The starting design is a 94-residue minibinder that lays two helices against its target, a Coenzyme Q-binding protein COQ10 START domain-containing protein from an Armatimonadota bacterium. All structures and binding outcomes here come from computed models of the complex, not from measurement.

Target sequence: MPKVESSIIIKGDIDKVFECARDIERFPEYMPDVKEVTVLERDGDRVVSEWTAYIPDFKMTVKWVEEDIWNKDAYTCEFKLIKGDYAAYSGKWTFSKVEDGTKFDSVVEYEYEVPLIGSLIKGLVQRKVQENVDQILIGVKRRVEESS

Starting binder sequence: GRRRVRRLRAARRYVLRQLAINENAYDAVQAKLDAEEARAGPNSRRGRGYQRILAVLLPKIKDLIGQAFYVQRLLREAVEAVEAAEGVPVPPDD

A model of the two together, with the target as the first chain:
């Protein structure tokens, strides 16, 4: 199963970073390829949301619904697919205090329902998934650092 | 209905076949380019010919990828609608 990782250092307090990352419906405001995030259910730390992300190279969108489990005490979010354009999609965000601010780590495992049979297609798709994951971390960084 | 599911499955099979054909062509031409660059360096006339073919194939492959994802989404939605209306699973495509 393809896996992507991303990490960034954000100059900001961990509680502020965590709250900005949790404010997912505002992601389209600072993540150009995240087109829409709509919270469908919120029950404490459990959030169900529908995402629409744009893949520029293919001039298309990817849509899915995921369940997020937030944990403020651990500074984590574990997420998994409910349904959508993925066959599998899960991962974890971890936030930690570091000397220069807050470290934001992301690990995502994914598989699309479209069978990807060749190395070119797999490589193109994985590069775009990596870019989208990176964009989320960069967007949260920008939001936190611009608001301070 | 089930007729829309059957039509979308046929469309998906067609698009995936076209994608496989074009990616196989891309891989074959890329291998020829790699061999030519090993033989004659990066700017030979034959190498430039291969590069032009790859430049035609790549946008077509990207378009087919987009079509495949779109058809798969429509198919999933069509299956969900039938299952909601009929209360039983739609069998998988063979």
């Amino acid at each position: 199963m393809p896996k992507v990782e991303s990490s960034i250092i954000i100059k900001g307090d961990i509680d502020k970073v965590f709250e900005c990352a949790r404010d997912i419906e505002r992601f389209p405001e600072y993540m150009p390829d995240v087109k829409e995030v709509t919270v469908l259910e919120r029950d404490g730390d459990r959030v169900v949301s529908e995402w629409t992300a744009y893949i520029p190279d293919f001039k298309m969108t990817v849509k899915w619904v995921e369940e997020d489990i937030w944990n403020k005490d651990a500074y984590t979010c574990e997420f998994k697919l409910i349904k959508g354009d993925y066959a599998a999609y899960s991962g974890k965000w971890t936030f930690s205090k570091v000397e220069d601010g807050t470290k934001f780590d992301s690990v995502v495992e994914y598989e699309y329902e479209v069978p990807l049979i060749g190395s070119l297609i797999k490589g193109l798709v994985q590069r775009k998934v990596q870019e989208n994951v990176d964009q989320i971390l960069i967007g949260v960084k920008r939001r936190v650092e611009e608001s301070s | 209905g089930r007729r829309r599911v059957r039509r979308l499955r046929a469309a998906r099979r067609y698009v995936l076949r076209q994608l496989a054909i074009n990616e196989n062509a891309y891989d074959a031409v890329q291998a020829k380019l790699d061999a030519e660059e090993a033989r004659a360096g990066p700017n030979s006339r034959r190498g430039r010919g291969y590069q032009r073919i790859l430049a035609v194939l790549l946008p077509k492959i990207k378009d087919l990828i987009g079509q495949a994802f779109y058809v798969q989404r429509l198919l999933r939605e069509a299956v969900e609608a039938v299952e909601a209306a009929e209360g039983v699973p739609v069998p998988p495509d063979d």

The binder's first helix meets the target from Pro115 to Ile121, where a loop runs into a helix, and binder Glu23 hydrogen-bonds to the backbone there. The second helix crosses a hydrophobic patch that includes the target's Phe58, Met60, Tyr112 and Val114, then presents Arg73 and Arg76 to the target's Asp85. Each step mutates the template, meaning the best design so far, and is judged against it.

The first step changes binder Tyr26, which rests on the target's Leu120, to Met. Think of this as a neutral mutation for predicted binding. Methionine reaches the target's Ile121 as well as Leu120, while binder Lys62 loses its salt bridge to the target's Asp57. A flexible hydrophobic chain apparently serves about as well as the ring, and the template keeps tyrosine.

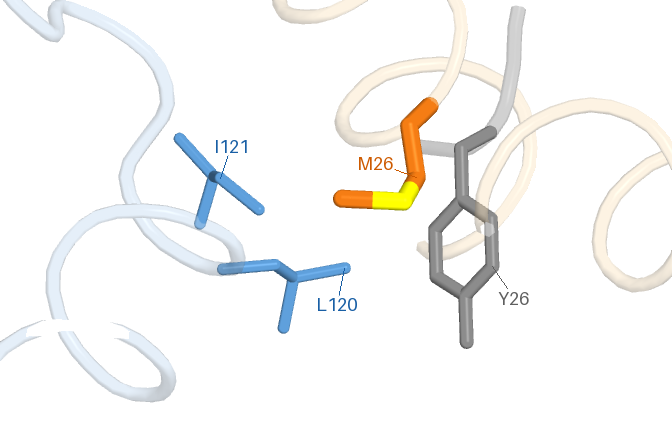
Tyr26 to Met beside the target's Leu120 and Ile121, with the old side chain gray, the new one orange and target residues blue. These views use one predicted model apiece and draw its polar contacts as dashes; the text goes by what most predictions agree on, which may be fewer bonds.

Binder Lys62 to Gln replaces a second-helix residue that lies against the target's Asp57 and Phe58 and pairs with the aspartate's charge. The variant's predicted affinity increases, and it becomes the template. Glutamine touches both residues without a salt bridge, and binder Ile65 gains contact with the target's Leu124. The shorter, neutral side chain may let the helix settle more snugly.

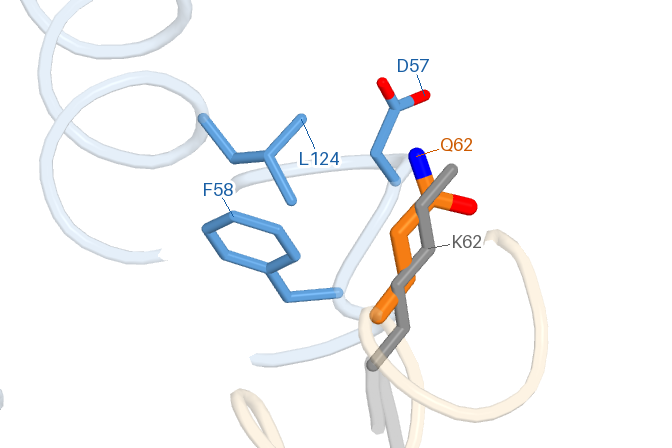
Lys62 to Gln with the target's Asp57, Phe58 and Leu124.

Binder Ala68, which only grazes the target's Val114, next becomes Ser. Modeled affinity after this mutation is essentially unchanged. Serine sits against Val114 but adds no hydrogen bond to the target, so its hydroxyl seems merely tolerated. Alanine stays.

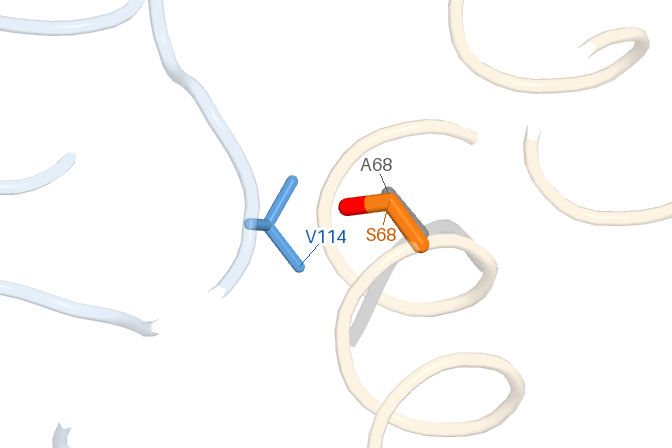
Ala68 to Ser beside the target's Val114.

Binder Gly66 to Glu adds a side chain where the second helix skims the target's Phe58 and Met60. For this variant, predicted binding is far lower, and it is dropped. Glutamate makes only glancing contact with the target's Lys59 and Met60, while binder Glu23 trades its backbone hydrogen bonds with target Ser119 and Leu120 for one with Gly118. A side chain here probably displaces the binder.

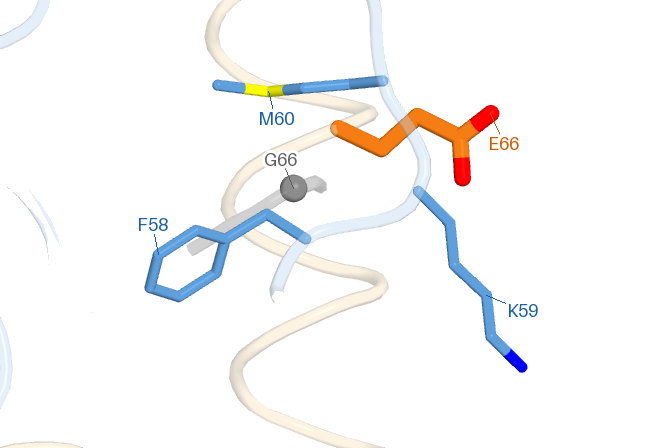
Gly66 to Glu with the target's Phe58, Lys59 and Met60.

On the first helix, binder Leu19 leans on the target's Ile121, and this step makes it Phe. Think of the mutation as a large downgrade to predicted binding. The ring adds contact with the target's Leu116, but binder Glu23 loses its bond to target Ser119, and binder Leu58 and Ile65 leave target Leu124. The extra bulk may wedge the surfaces apart, and leucine is kept.

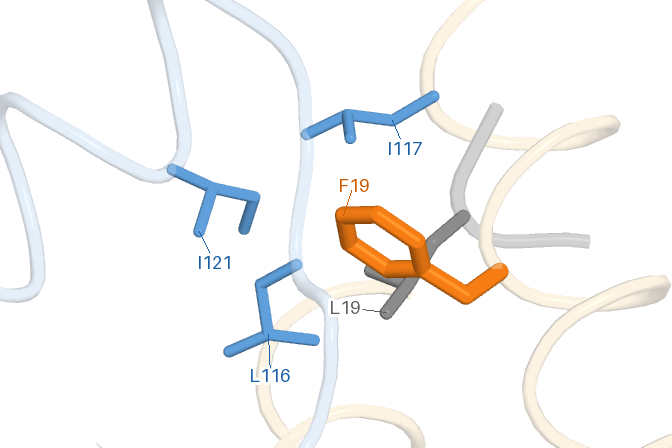
Leu19 to Phe with the target's Leu116, Ile117 and Ile121.

Two binder mutations now come together, Glu23 to Tyr and Ala68 to Tyr. The glutamate hydrogen-bonds to the backbone of the target's Ser119 and Leu120, and the alanine lightly brushes target Val114. The variant's computed affinity falls sharply, so neither is retained. Tyr23 lies along the target's Ile117, Gly118, Leu120 and Ile121 without those bonds, and Tyr68 meets Val114. The missing bonds are a plausible cause, though this step cannot separate the two mutations.

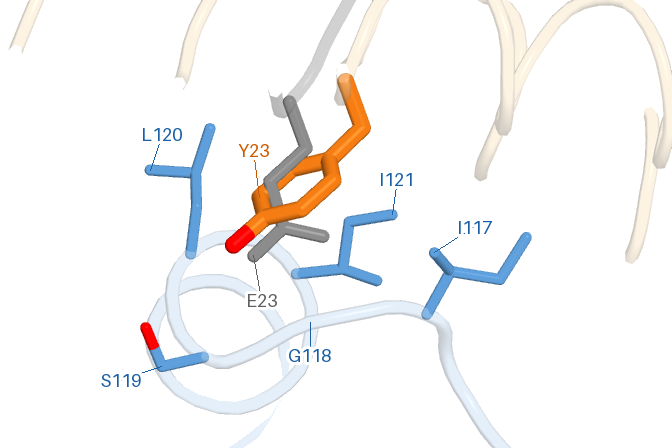
Glu23 to Tyr, made together with Ala68 to Tyr, beside the target's Ile117 through Ile121.

Binder Leu19 to Tyr returns to the leucine that contacts the target's Ile121. Predicted affinity after this mutation is greatly reduced, and the template stands. Tyrosine touches the target's Leu116, Ile117 and Ile121 and hydrogen-bonds to the Ile117 backbone, yet binder Glu23 lets go of target Ser119 and Leu120. As with phenylalanine, the ring seems to make its contacts at a neighbor's expense.

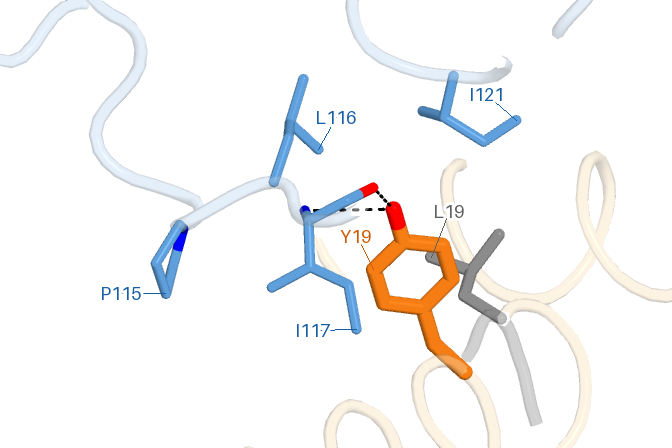
Leu19 to Tyr with the target's Pro115, Leu116, Ile117 and Ile121.

Binder Phe69 to Leu alters a second-helix residue set among the target's Met60, Tyr112, Val114 and Leu116. For this variant, modeled binding is higher, and it becomes the template. Leucine keeps only Met60 and Tyr112, while binder Tyr70 now reaches Met60 too. The smaller side chain may fit the patch more comfortably despite touching less of it.

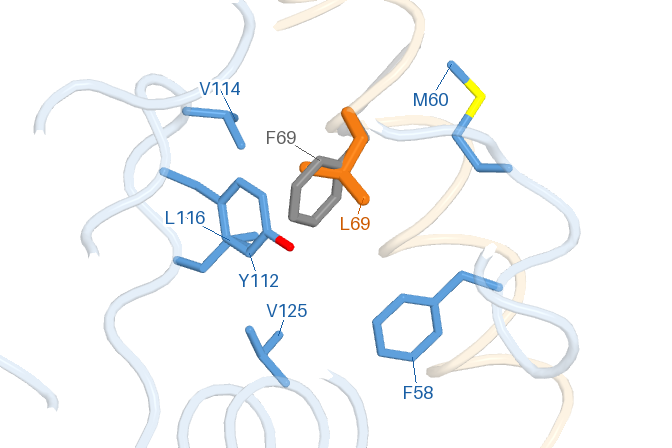
Phe69 to Leu with the target's Phe58, Met60, Tyr112, Val114, Leu116 and Val125.

Binder Gly66, still in faint contact with the target's Phe58 and Met60, now becomes Tyr. Think of this as a major downgrade to expected binding. The ring engages the target's Ile55, Phe58 and Met60, but binder Gln62 loses target Asp57 and binder Ile65 loses Phe58. Since acidic and aromatic replacements both fare badly, lack of room is the likely problem. Glycine remains.

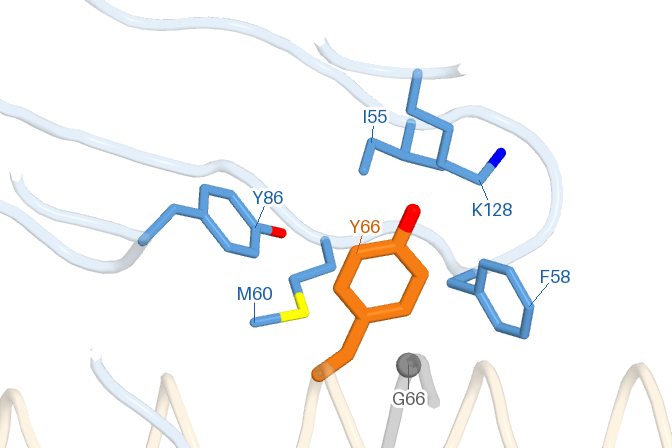
Gly66 to Tyr with the target's Ile55, Phe58, Met60, Tyr86 and Lys128.

The next step combines binder Tyr26 to Trp with Asp27 to Trp. The tyrosine lies on the target's Leu120, which the aspartate scarcely reaches. The variant's predicted affinity increases, and both mutations enter the template. Both tryptophans contact Leu120, and binder Glu23 gains hydrogen bonds to the target's Ser119 side chain and Ile121 backbone. Covering the leucine may steady this polar network, although neither mutation can yet be credited alone.

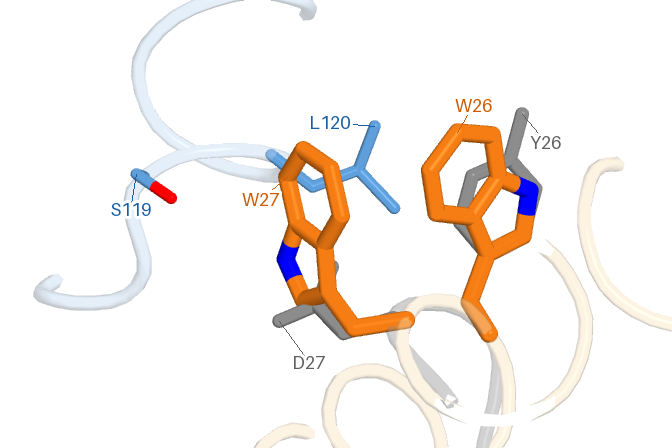
Tyr26 to Trp and Asp27 to Trp with the target's Ser119 and Leu120.

Binder Ile65 to Phe changes a residue nestled among the target's Phe58, Ile121, Leu124 and Val125. Computed affinity after this mutation is much reduced, and isoleucine is kept. The ring reaches the target's Val114 and Leu116 but gives up Leu124, and binder Glu23 loses its newly gained bonds. The pocket appears better shaped for a compact, branched side chain.

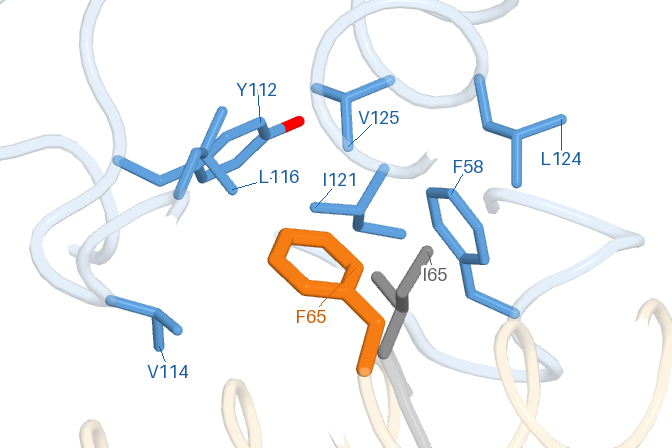
Ile65 to Phe with the target's Phe58, Tyr112, Val114, Leu116, Ile121, Leu124 and Val125.

Binder Glu23 to Tyr is now made alone, replacing a residue bonded to the target's backbone from Ser119 to Ile121 and to the Ser119 side chain. For this variant, predicted binding is far lower, and it is set aside. Tyrosine retains only the Ser119 backbone bond, and binder Trp27 slips off target Leu120. A carboxylate can cap the exposed amide groups at the start of a helix, which a lone hydroxyl probably cannot match. This mutation could therefore account for the earlier double-tyrosine result.

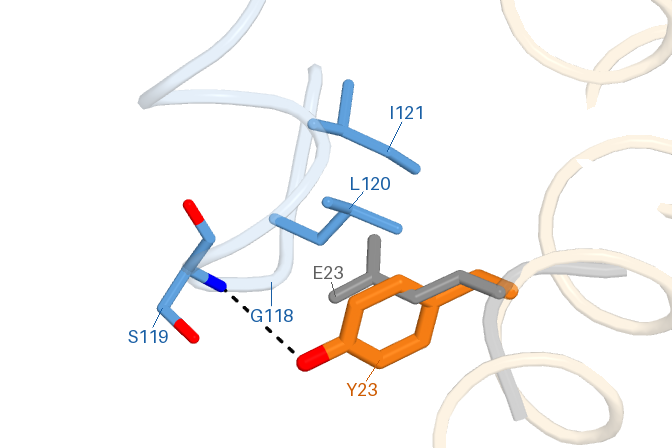
Glu23 to Tyr with the target's Gly118, Ser119, Leu120 and Ile121.

Binder Leu19 to Trp again replaces the leucine beside the target's Ile121. Think of it as a steep downgrade to predicted binding. The model cannot place this variant reliably, so no new contacts can be described. The result fits the idea that aromatic rings are too bulky here, and the template keeps leucine.

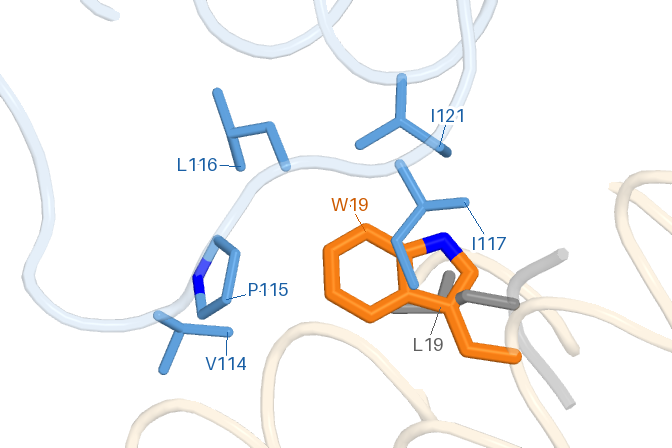
Leu19 to Trp with the target's Val114, Pro115, Leu116, Ile117 and Ile121.

Binder Arg76 to Gln removes a charge that pairs with the target's Asp85 and Glu113, from a side chain that also hydrogen-bonds to the target's Gly84 backbone. The variant's expected affinity is maintained. Glutamine keeps the Gly84 bond and touches Glu113, suggesting that the salt bridges add little, perhaps because water competes for them. Arginine stays.

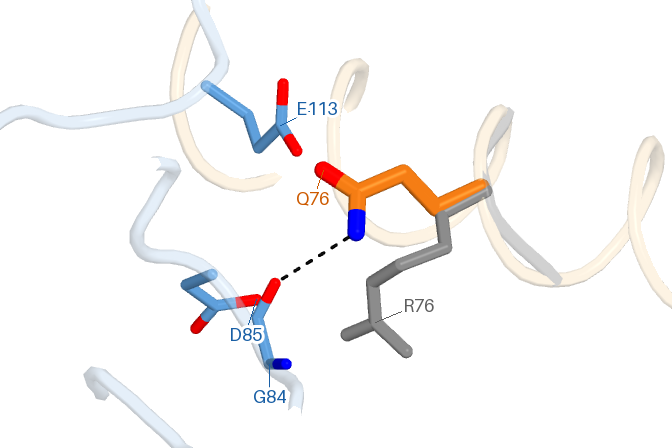
Arg76 to Gln with the target's Gly84, Asp85 and Glu113.

Binder Trp27 to Ala removes one of the rings lying on the target's Leu120. Modeled affinity after this mutation is reduced, so tryptophan is retained. Alanine makes no lasting target contact, and binder Glu23 loses the bonds that arrived with the tryptophan pair. Trp27 thus appears to contribute in its own right, while the share of Trp26 remains unknown.

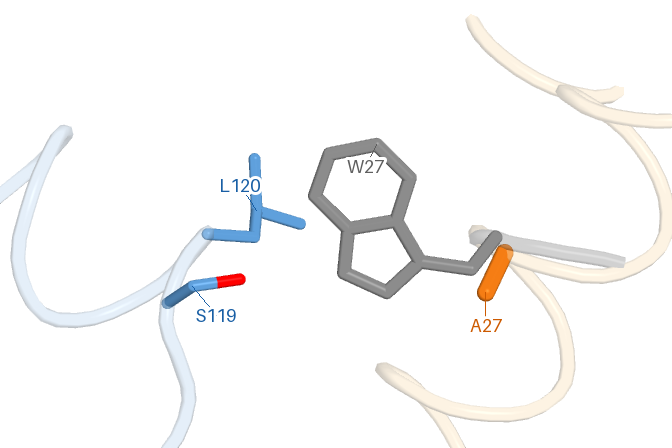
Trp27 to Ala with the target's Ser119 and Leu120.

Binder Ile65 to Glu exchanges the side chain that contacts the target's Phe58, Ile121, Leu124 and Val125. For this variant, predicted binding is much lower, and it is discarded. No dependable arrangement of the complex emerges. Burying a carboxylate among hydrophobic groups is probably costly, so with phenylalanine in mind, this pocket seems to select for both chemistry and shape.

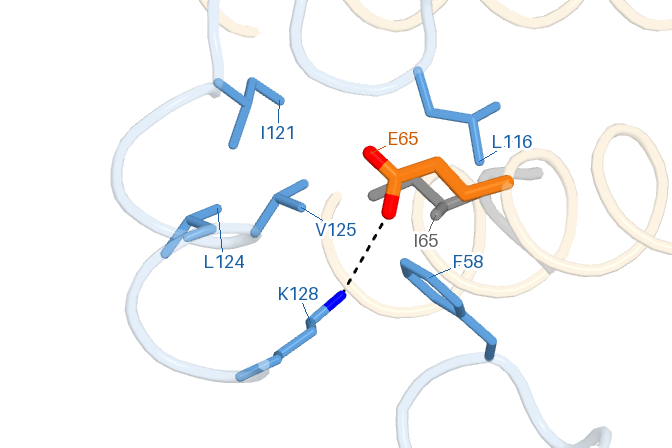
Ile65 to Glu with the target's Phe58, Leu116, Ile121, Leu124, Val125 and Lys128.

Binder Ile61 to Val shortens a residue in marginal contact with the target's Leu120, Ile121 and Leu124. Think of this as neutral for computed binding. Valine rests against Leu120, and binder Glu23 loses its bond to the target's Ser119 side chain at no evident net cost. Either branched residue seems adequate, and the template is unchanged.

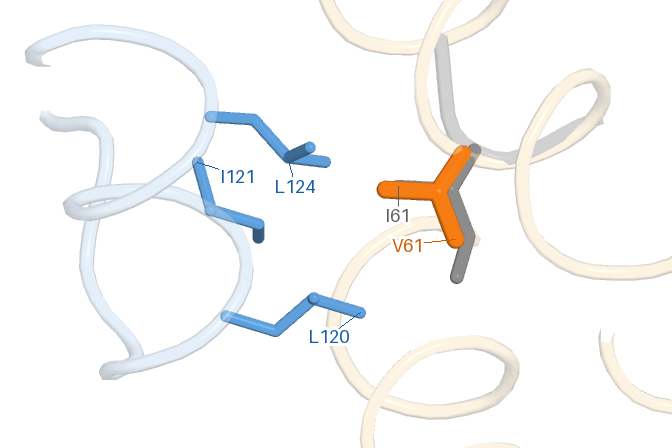
Ile61 to Val with the target's Leu120, Ile121 and Leu124.

Binder Arg76 to Lys revisits the residue linked to the target's Gly84, Asp85 and Glu113. The variant's predicted affinity is about the same, and arginine remains. Lysine preserves the Gly84 backbone bond and the Glu113 salt bridge but not the bridge to Asp85. Like glutamine, it suggests that a long hydrogen-bond donor is enough.

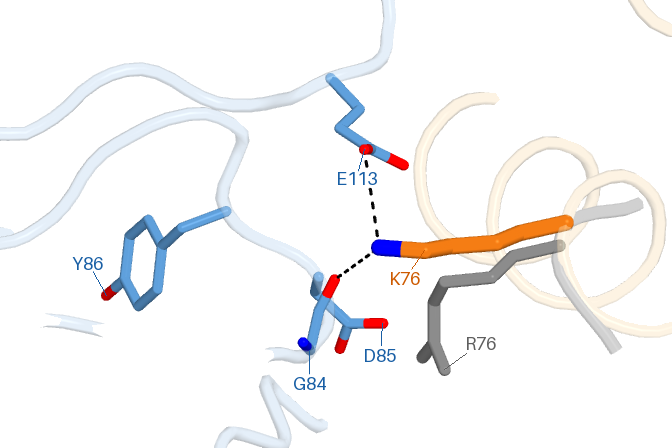
Arg76 to Lys with the target's Gly84, Asp85, Tyr86 and Glu113.

The best design overall carries Tyr26 to Trp, Asp27 to Trp, Lys62 to Gln and Phe69 to Leu. It is predicted to bind far better than the starting design, with a confidently modeled interface.

Final binder sequence: GRRRVRRLRAARRYVLRQLAINENAWWAVQAKLDAEEARAGPNSRRGRGYQRILAVLLPKIQDLIGQALYVQRLLREAVEAVEAAEGVPVPPDD

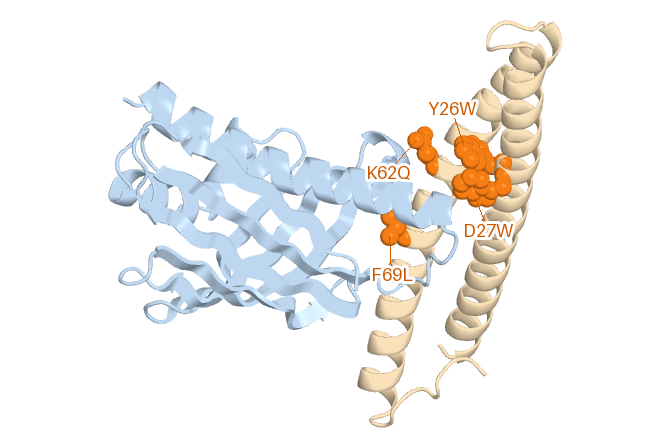
The whole final complex, with the target pale blue, the binder pale orange and the side chains that differ from the start as orange spheres.

Against this target, the predictions favor a carboxylate at binder position 23 to cap the helix beginning at the target's Ser119, with large hydrophobic side chains at binder positions 26 and 27 covering target Leu120. They favor aliphatic residues in the core: binder Leu19 against target Ile121, binder Ile65 among target Phe58, Ile121, Leu124 and Val125, and binder Leu69 against target Met60 and Tyr112. Glycine suits binder position 66, and neutral glutamine is preferred to lysine at 62.

Binder Arg73 bonds to the target's Thr61 and Asp85, but its importance is untested. Binder positions 61, 68 and 76 tolerate modest changes. The models argue against aromatic rings at binder positions 19, 23, 65 and 66, and against glutamate at 65 or 66. Added contacts are a poor guide when they come at the cost of the neighboring packing or the backbone hydrogen bonds made by binder Glu23.